The target is a lipoyl-binding domain-containing protein from an Ignavibacteriota bacterium, possibly a single domain of it.

Target sequence: MNDFIVSIDDQKLDIISNDFSKVNVDGENHNCDISQLSEHTFKLVLENKIFHITTFKINNGKQAFLVDGHYFEAKVNTALEEKVSQYLSKNSTNKLREEILSPMPGLILKVYKNVGEKINQGEPLLLLEAMKMENEIHTPKTGIVKSIEIKIGCAVEKNQLLAIIE

The site spans a group of strands, their loops and a helix running through target Leu80 to Lys90. The starting design, a 64-residue minibinder with two helices, is the first reference against which candidates are compared.

Starting sequence: PSEEKLTEEEFEEIRRIMRRSLRKMIRIVKKAGDGLSEKEFRKLAKLIMKLLYYWRLYMYFKNN

The predicted pose of the binder on its target:
């Protein structure tokens, strides 16, 4: 366990290191990192692999996850998980702006909303063709579509800005 | 009620769940080497979902 992390440039002073930056498996220490990029987006580092995660609640009380663009749902199964769900729902920060980024290279097939329209958390915003599959891109927050940065038929790259929700 | 604070027991249980999930994730990544099969990715994704679910609450209370 590394009890001290000192860095001049990022002002990260973990005098008592948390247990989540290094994990011992079979006698060897491995590097991990979890960082929050926005209210709904996160980066997870496991050794040399990086995962981008987007998460949000959906209408049936489940938590939705996009893990490198692949959609998953989870539901609360224990009393502790229910308590976590209540705290997350209650203490969520209300950011005014959310940038919707492409999870992968692909082709824009359809856009479901116009600029100025209301969109509810978890609703599909656009359809992306990637890796021979259609991938719905969902909004992680309720808001107004402020901008649509792409057009139907356009190719997009990983992390390219697609839309802004406010 | 409980919406104001986690108990020390709950906080430590969250820590244990997160640590266990991280260990399992590292084992998958080590075994897979340079590439993850679809099956390995799906298993990893489930662990990621669990980890992140608890991490958000853990960080909220750690910082407050």
């Amino acid at each position: 366990m590394n009890d001290f992390i000192v860095s001049i440039d990022d002002q990260k002073l973990d005098i008592i290191s948390n247990d989540f930056s290094k994990v011992n498996v079979d006698g060897e220490n491995h590097n991990c990192d979890i960082s929050q990029l926005s209210e709904h987006t996160f980066k997870l580092v496991l050794e040399n692999k990086i995962f981008h995660i987007t998460t949000f609640k959906i209408n049936n009380g489940k938590q939705a996850f996009l893990v490198d663009g692949h959609y998953f749902e989870a539901k609360v199964n224990t009393a502790l998980e229910e308590k976590v769900s209540q705290y997350l729902s209650k203490n969520s920060t209300n950011k005014l702006r959310e940038e919707i980024l492409s999870p992968m290279p692909g082709l824009i097939l359809k856009v479901y909303k116009n600029v100025g329209e209301k969109i509810n958390q978890g609703e599909p915003l656009l359809l992306l063709e990637a890796m021979k599959m259609e991938n719905e891109i969902h909004t992680p927050k309720t808001g107004i579509v402020k901008s649509i940065e792409i057009k139907i038929g356009c190719a997009v790259e990983k992390n390219q800005l697609l839309a802004i929700i406010e | 009620p409980s919406e104001e604070k986690l108990t020390e027991e709950e906080f430590e249980e969250i820590r244990r769940i997160m640590r266990r999930s991280l260990r399992k994730m590292i084992r998958i990544v080590k075994k897979a080497g340079d590439g993850l099969s679809e099956k390995e990715f799906r298993k990893l994704a489930k662990l990621i979902m669990k980890l992140l679910y608890y991490w958000r609450l853990y960080m909220y209370f750690k910082n407050n």

All structures and binding outcomes here come from computation rather than experiment.

## Candidate 1: Glu10Met

With Glu10Met, predicted binding is reduced. In the binder's first helix, Glu10 lies against target Leu80 and forms a salt bridge with Lys83. Neutral methionine keeps only Leu80, and binder Leu6 also leaves Lys83, so the lost charge pair is a likely cause.

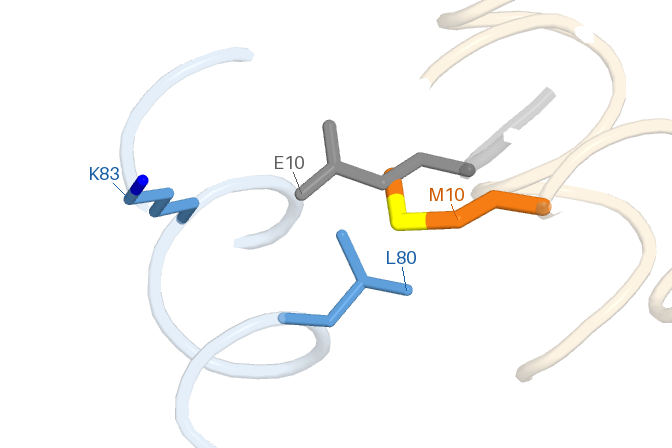
Glu10Met near target Leu80 and Lys83, with the old side chain gray, the new one orange and target residues blue. In every panel, a dashed line is a polar contact in that particular model; the discussion ignores those that don't recur across predictions.

## Candidate 2: Lys30Asn+Ile48Leu+Leu57Thr+Phe61Tyr

This combination is predicted to be strongly deleterious. In the reference, binder Lys30 pairs with target Glu28, Ile48 nestles among Leu44, Phe51 and Ile53, and Leu57 and Phe61 meet the target helix. The candidate cannot be placed reliably, and no single swap can be blamed.

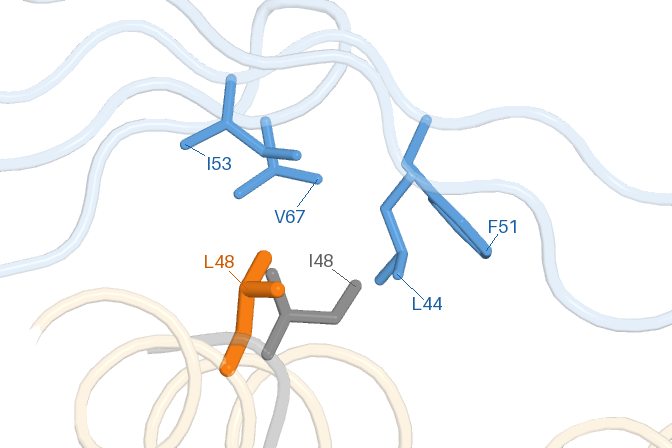
Ile48Leu with target Leu44, Phe51, Ile53 and Val67.

## Candidate 3: Glu13Gln+Leu36Trp+Leu52Val+Tyr53Lys

Together these swaps leave predicted binding essentially unchanged. Binder positions 13 and 36 keep their partners, while Val52 trades target Ile53 for Phe65. Lys53 touches only target Phe65, giving up the tyrosine's packing and hydrogen bonds along the target helix. Those contacts may be dispensable, or other swaps may compensate.

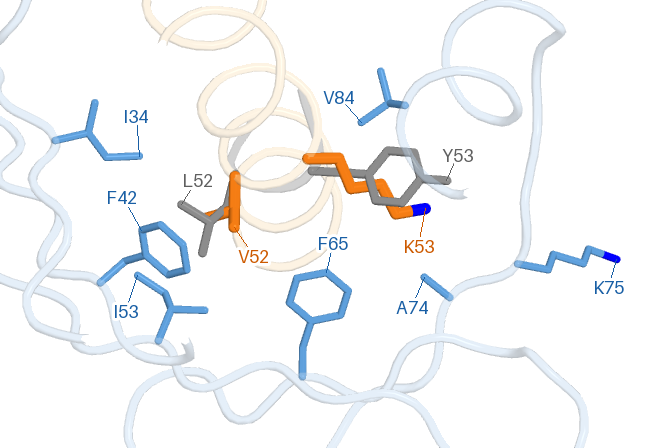
Tyr53Lys and Leu52Val with target Phe42, Ile53, Phe65 and Val84.

## Candidate 4: Arg56Lys

Arg56Lys, in the second helix, reduces predicted binding. Lysine preserves the charge and still rests on target Phe42 and Leu88, so local contacts do not explain the result. Elsewhere, binder Glu10 loses packing with target Lys83, and Tyr54 with Val84.

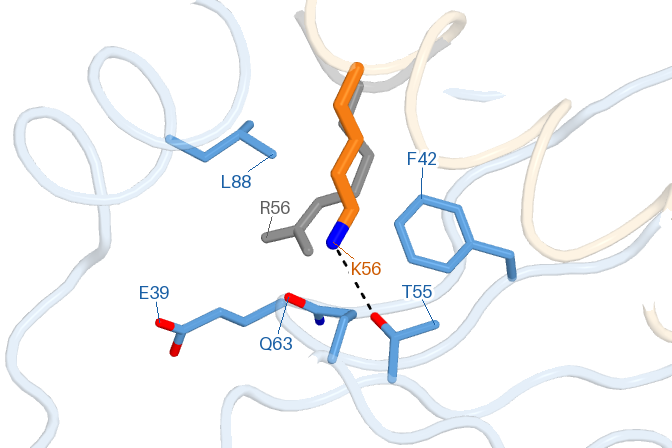
Arg56Lys with target Phe42, Thr55, Gln63 and Leu88.

## Candidate 5: Leu57Val

Leu57Val is predicted to be neutral. The smaller side chain holds target Val84 and exchanges Tyr87 for Leu88, apparently trading one hydrophobic contact for a comparable one.

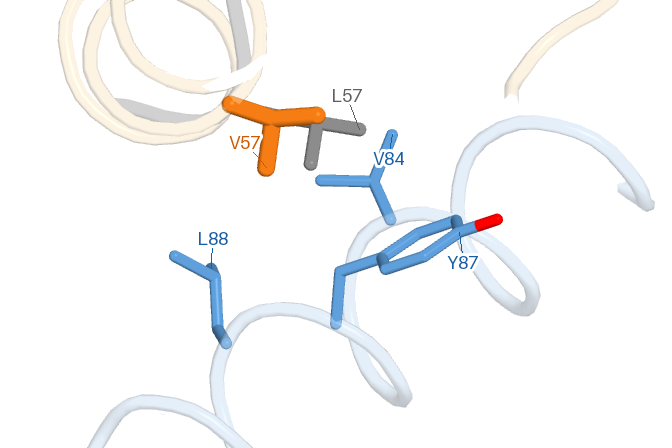
Leu57Val with target Val84, Tyr87 and Leu88.

## Candidate 6: Glu4Asp

Predicted binding is unchanged by Glu4Asp. Glu4, in the binder's N-terminal loop, only grazes target Tyr87. Aspartate adds packing and a backbone hydrogen bond there, plus a salt bridge to Lys90, but such exposed contacts may be worth little.

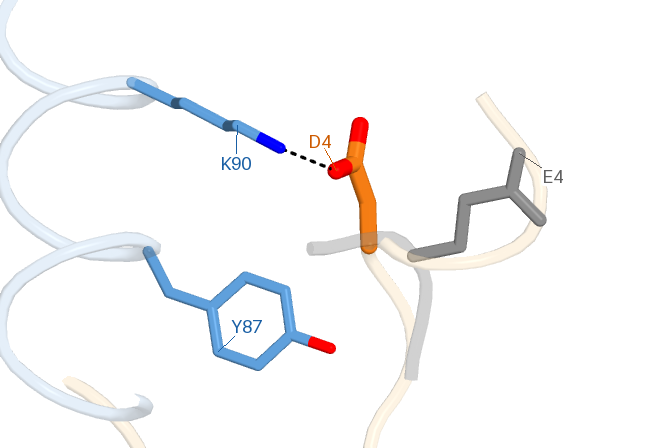
Glu4Asp with target Tyr87 and Lys90.

## Candidate 7: Phe41Ile

The Phe41Ile swap is predicted to be deleterious. From the second helix, the phenylalanine ring covers target Val67, His70 and Phe72, whereas isoleucine reaches only His70. The patch seems to need a broad side chain, and a new contact from binder Arg42 to target Phe72 does not make up the loss.

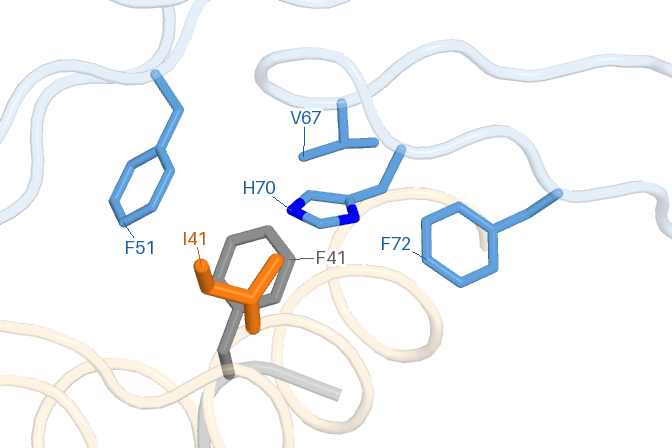
Phe41Ile with target Phe51, Val67, His70 and Phe72.

## Candidate 8: Glu3Ala

Glu3Ala leaves predicted binding unchanged. Neither side chain at this loop position has a lasting contact with the target, which fits the outcome.

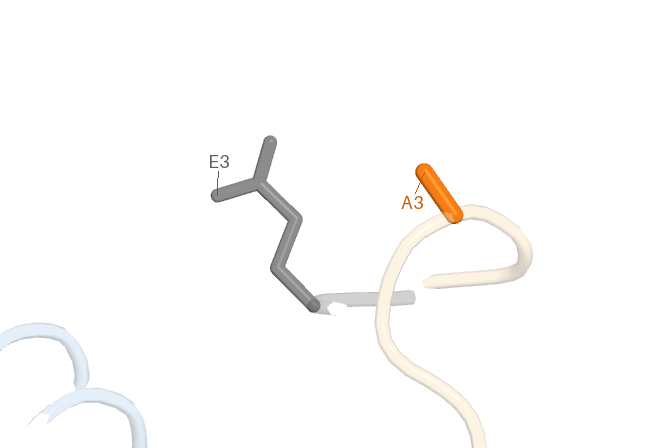
Glu3Ala, with the old binder laid onto the new pose and no target residue close enough to draw.

## Candidate 9: Leu6Asn+Glu10Leu+Ile26Pro+Leu57Ile

Predicted binding is sharply reduced by this set, and no dependable pose emerges. In the reference, binder Leu6 and Glu10 engage target Lys83, Ile26 sits on Val25, His30 and Leu46, and Leu57 on Val84 and Tyr87. Proline could disrupt the first helix, and Leu10 cannot form a salt bridge, but neither effect is isolated.

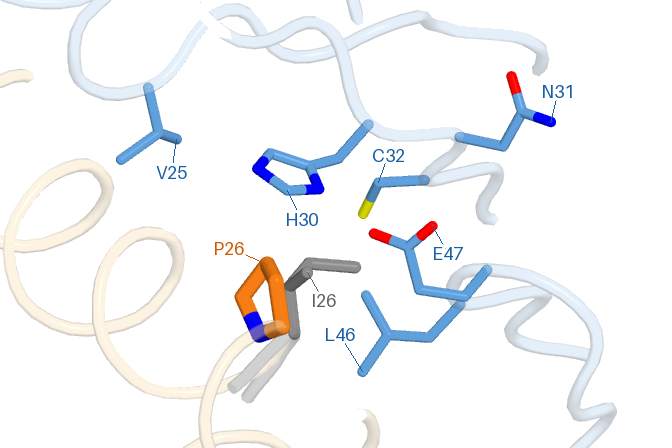
Ile26Pro with target Val25, His30, Cys32 and Leu46.

## Candidate 10: Leu57Phe

For Leu57Phe, the prediction is neutral. The ring keeps target Val84 and Tyr87 and adds Leu88, while binder Tyr54 loses its hydrogen bond to target Glu81. Position 57 appears to accept hydrophobic side chains of quite different sizes.

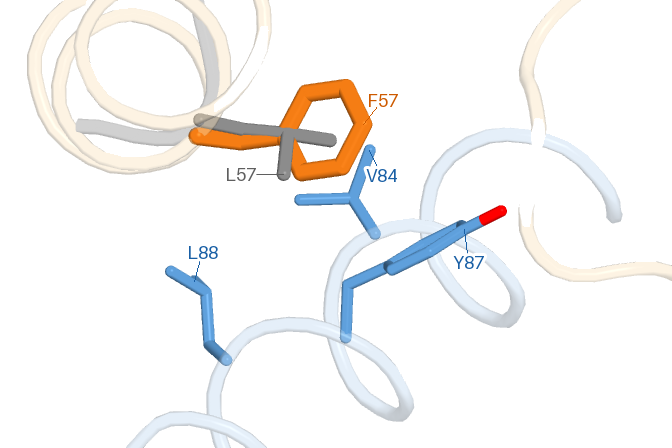
Leu57Phe with target Val84, Tyr87 and Leu88.

## Candidate 11: Leu52Ile

Leu52Ile improves predicted binding. In the middle of the second helix, isoleucine retains target Phe42 and Ile53 and also reaches Phe65. Binder Ile48 gains target Val67, and Arg27 pairs with Asp26. Branching closer to the backbone may fit this hydrophobic strand surface better. This candidate becomes the reference.

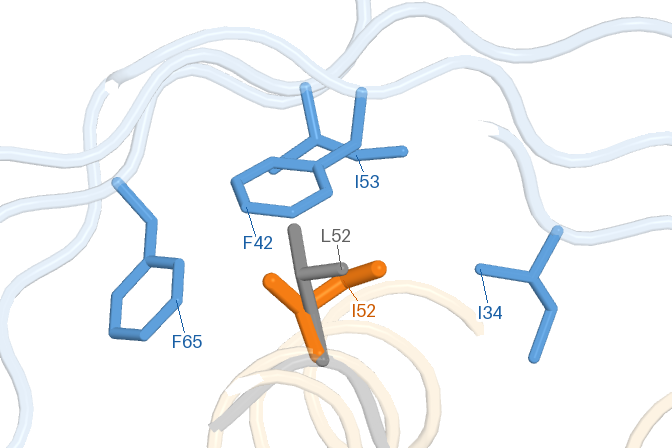
Leu52Ile with target Ile34, Phe42, Ile53 and Phe65.

## Candidate 12: Glu4Asp

On the new reference, Glu4Asp is predicted to be neutral. Both residues make a backbone hydrogen bond to target Tyr87, and aspartate's added salt bridge with Lys90 again brings no evident benefit.

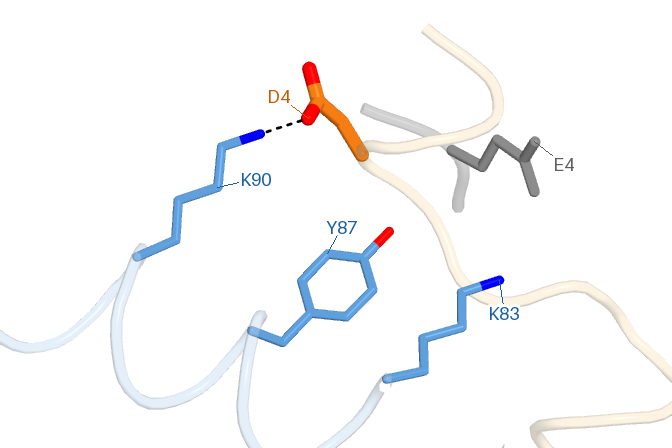
Glu4Asp with target Lys83, Tyr87 and Lys90.

## Candidate 13: Tyr53Met

With Tyr53Met, predicted binding is unchanged. Methionine keeps target Phe65 and Val84 but loses Val76 and Glu81, including a hydrogen bond to the Glu81 backbone. Binder Tyr54 also loses its hydrogen bond to that glutamate, while Lys50 gains a salt bridge with it, perhaps evening the balance.

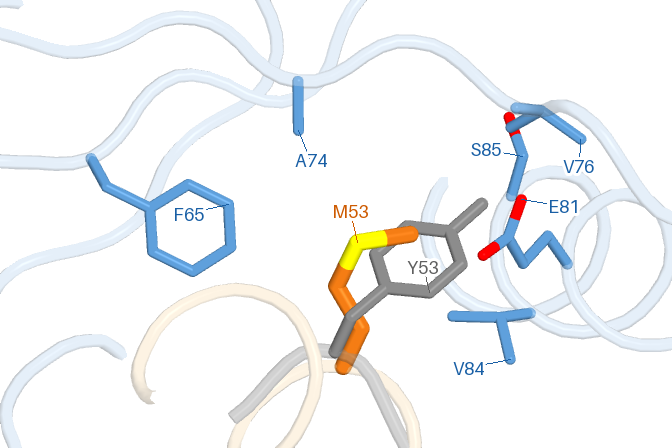
Tyr53Met with target Phe65, Val76, Glu81 and Val84.

## Candidate 14: Leu6Phe+Tyr53Met+Leu57Val+Phe61Gln

These swaps are jointly predicted to be beneficial. Binder Leu6 touches only target Lys83, whereas Phe6 spreads over Leu80, Lys83, Val84 and Tyr87. Met53 lies against target Gln63, Phe65, Val84, Ser85 and Leu88, Val57 adds Leu88, and Gln61 lets go of Tyr87.

Broader hydrophobic cover of the target helix is a plausible reason. Tyr53Met and Leu57Val are each neutral alone, and the others are not tested singly, so credit belongs to the set. All four are carried into the new reference.

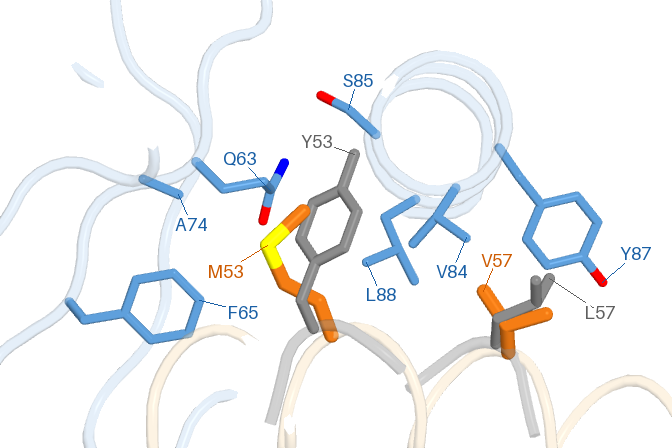
Tyr53Met and Leu57Val with target Gln63, Phe65, Val84, Tyr87 and Leu88.

## Candidate 15: Met25His

Met25His greatly reduces predicted binding. Methionine reaches from the first helix to target Leu46, while histidine finds no stable partner. A stiffer, more polar ring probably suits this hydrophobic spot poorly, and it may also disturb the binder's own packing.

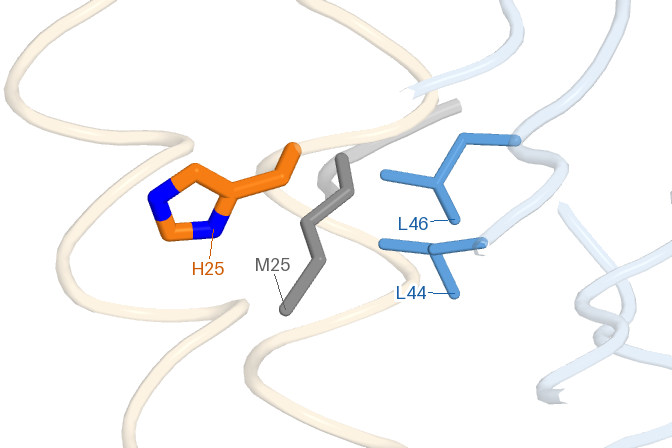
Met25His with target Leu44 and Leu46.

## Candidate 16: Arg56Gln

The predicted effect of Arg56Gln is neutral. Glutamine stays on target Phe42 and Leu88 but drops arginine's hydrogen bonds to Thr55 and Gln63. Neither those bonds nor the charge seems essential here, which leaves the earlier lysine result unexplained.

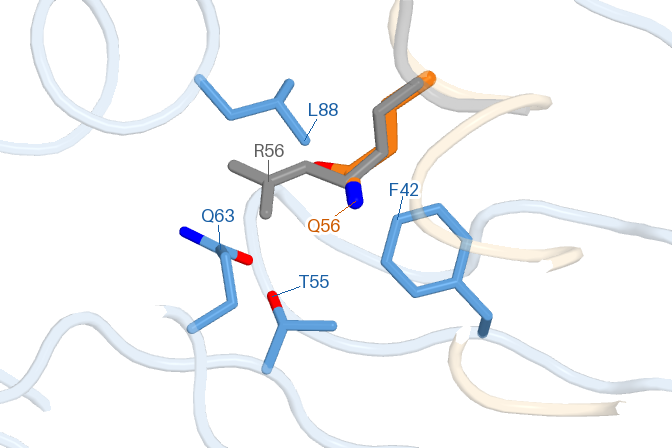
Arg56Gln with target Phe42, Thr55, Gln63 and Leu88.

## Candidate 17: Phe6Leu+Met53Tyr+Trp55Phe+Arg56Gln

Predicted binding is unchanged with this combination. Leu6 retreats to target Lys83 alone, while Tyr53 regains hydrogen bonds to the backbone of target Glu81 and Ser85. Phe55 keeps target Ile34 and Phe42, and Gln56 keeps its packing without the hydrogen bonds. Reverting positions 6 and 53 at no net cost cautions against crediting either for the earlier gain.

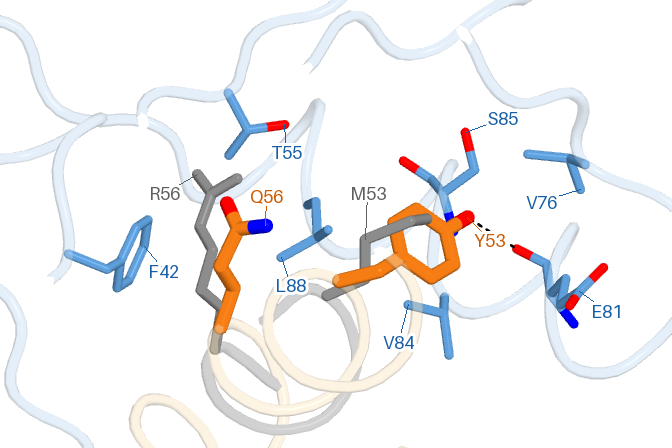
Met53Tyr and Arg56Gln with target Phe42, Glu81, Val84, Ser85 and Leu88.

## Candidate 18: Glu4Asp

In this background, Glu4Asp is predicted to be neutral. Glutamate brushes target Lys83, Tyr87 and Lys90, and aspartate brushes only Tyr87, so little is at stake.

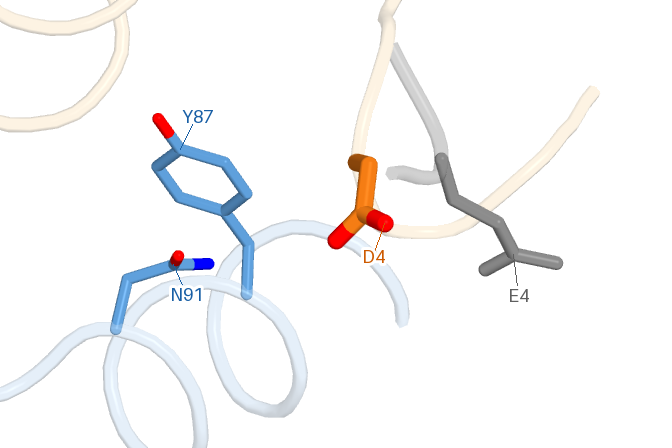
Glu4Asp with target Tyr87 and Asn91, the old binder laid onto the new pose.

## The resulting design

The best design overall is candidate 14, which carries Leu6Phe+Leu52Ile+Tyr53Met+Leu57Val+Phe61Gln. Its predicted binding is improved over the start, and its interface is modelled with confidence.

Final sequence: PSEEKFTEEEFEEIRRIMRRSLRKMIRIVKKAGDGLSEKEFRKLAKLIMKLIMYWRVYMYQKNN

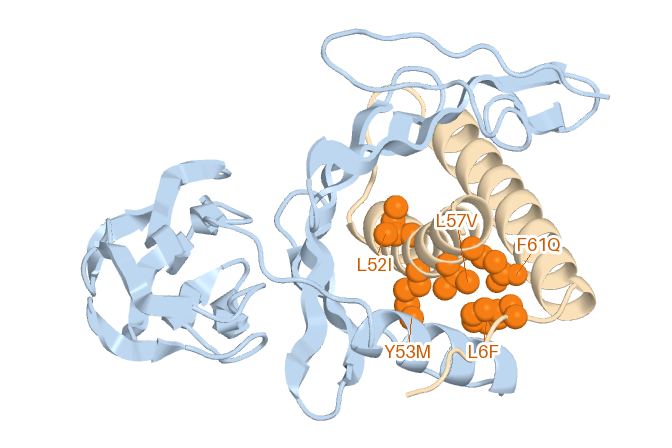
The final complex, with the target pale blue, the binder pale orange and side chains that differ from the start as orange spheres.

## What the target wants

The predictions favor close hydrophobic packing on the target's strands. Single swaps support binder Met25 against target Leu46, a broad aromatic ring at binder position 41 over target Val67, His70 and Phe72, and isoleucine at 52 beside target Phe42 and Phe65. Binder Ile26 and Ile48 also sit on this surface, though neither is tested alone.

Along the target helix, the predictions favor keeping binder Glu10 paired with target Lys83, amid hydrophobic cover from positions 6, 53 and 57. These three tolerate more than one side chain, and binder positions 3 and 4 matter little in the swaps tried.

The predictions argue against histidine at binder position 25, isoleucine at 41, removing the charge at 10, and lysine at 56, where arginine or glutamine serves. Proline within the first helix is also suspect, although it appears only alongside other swaps.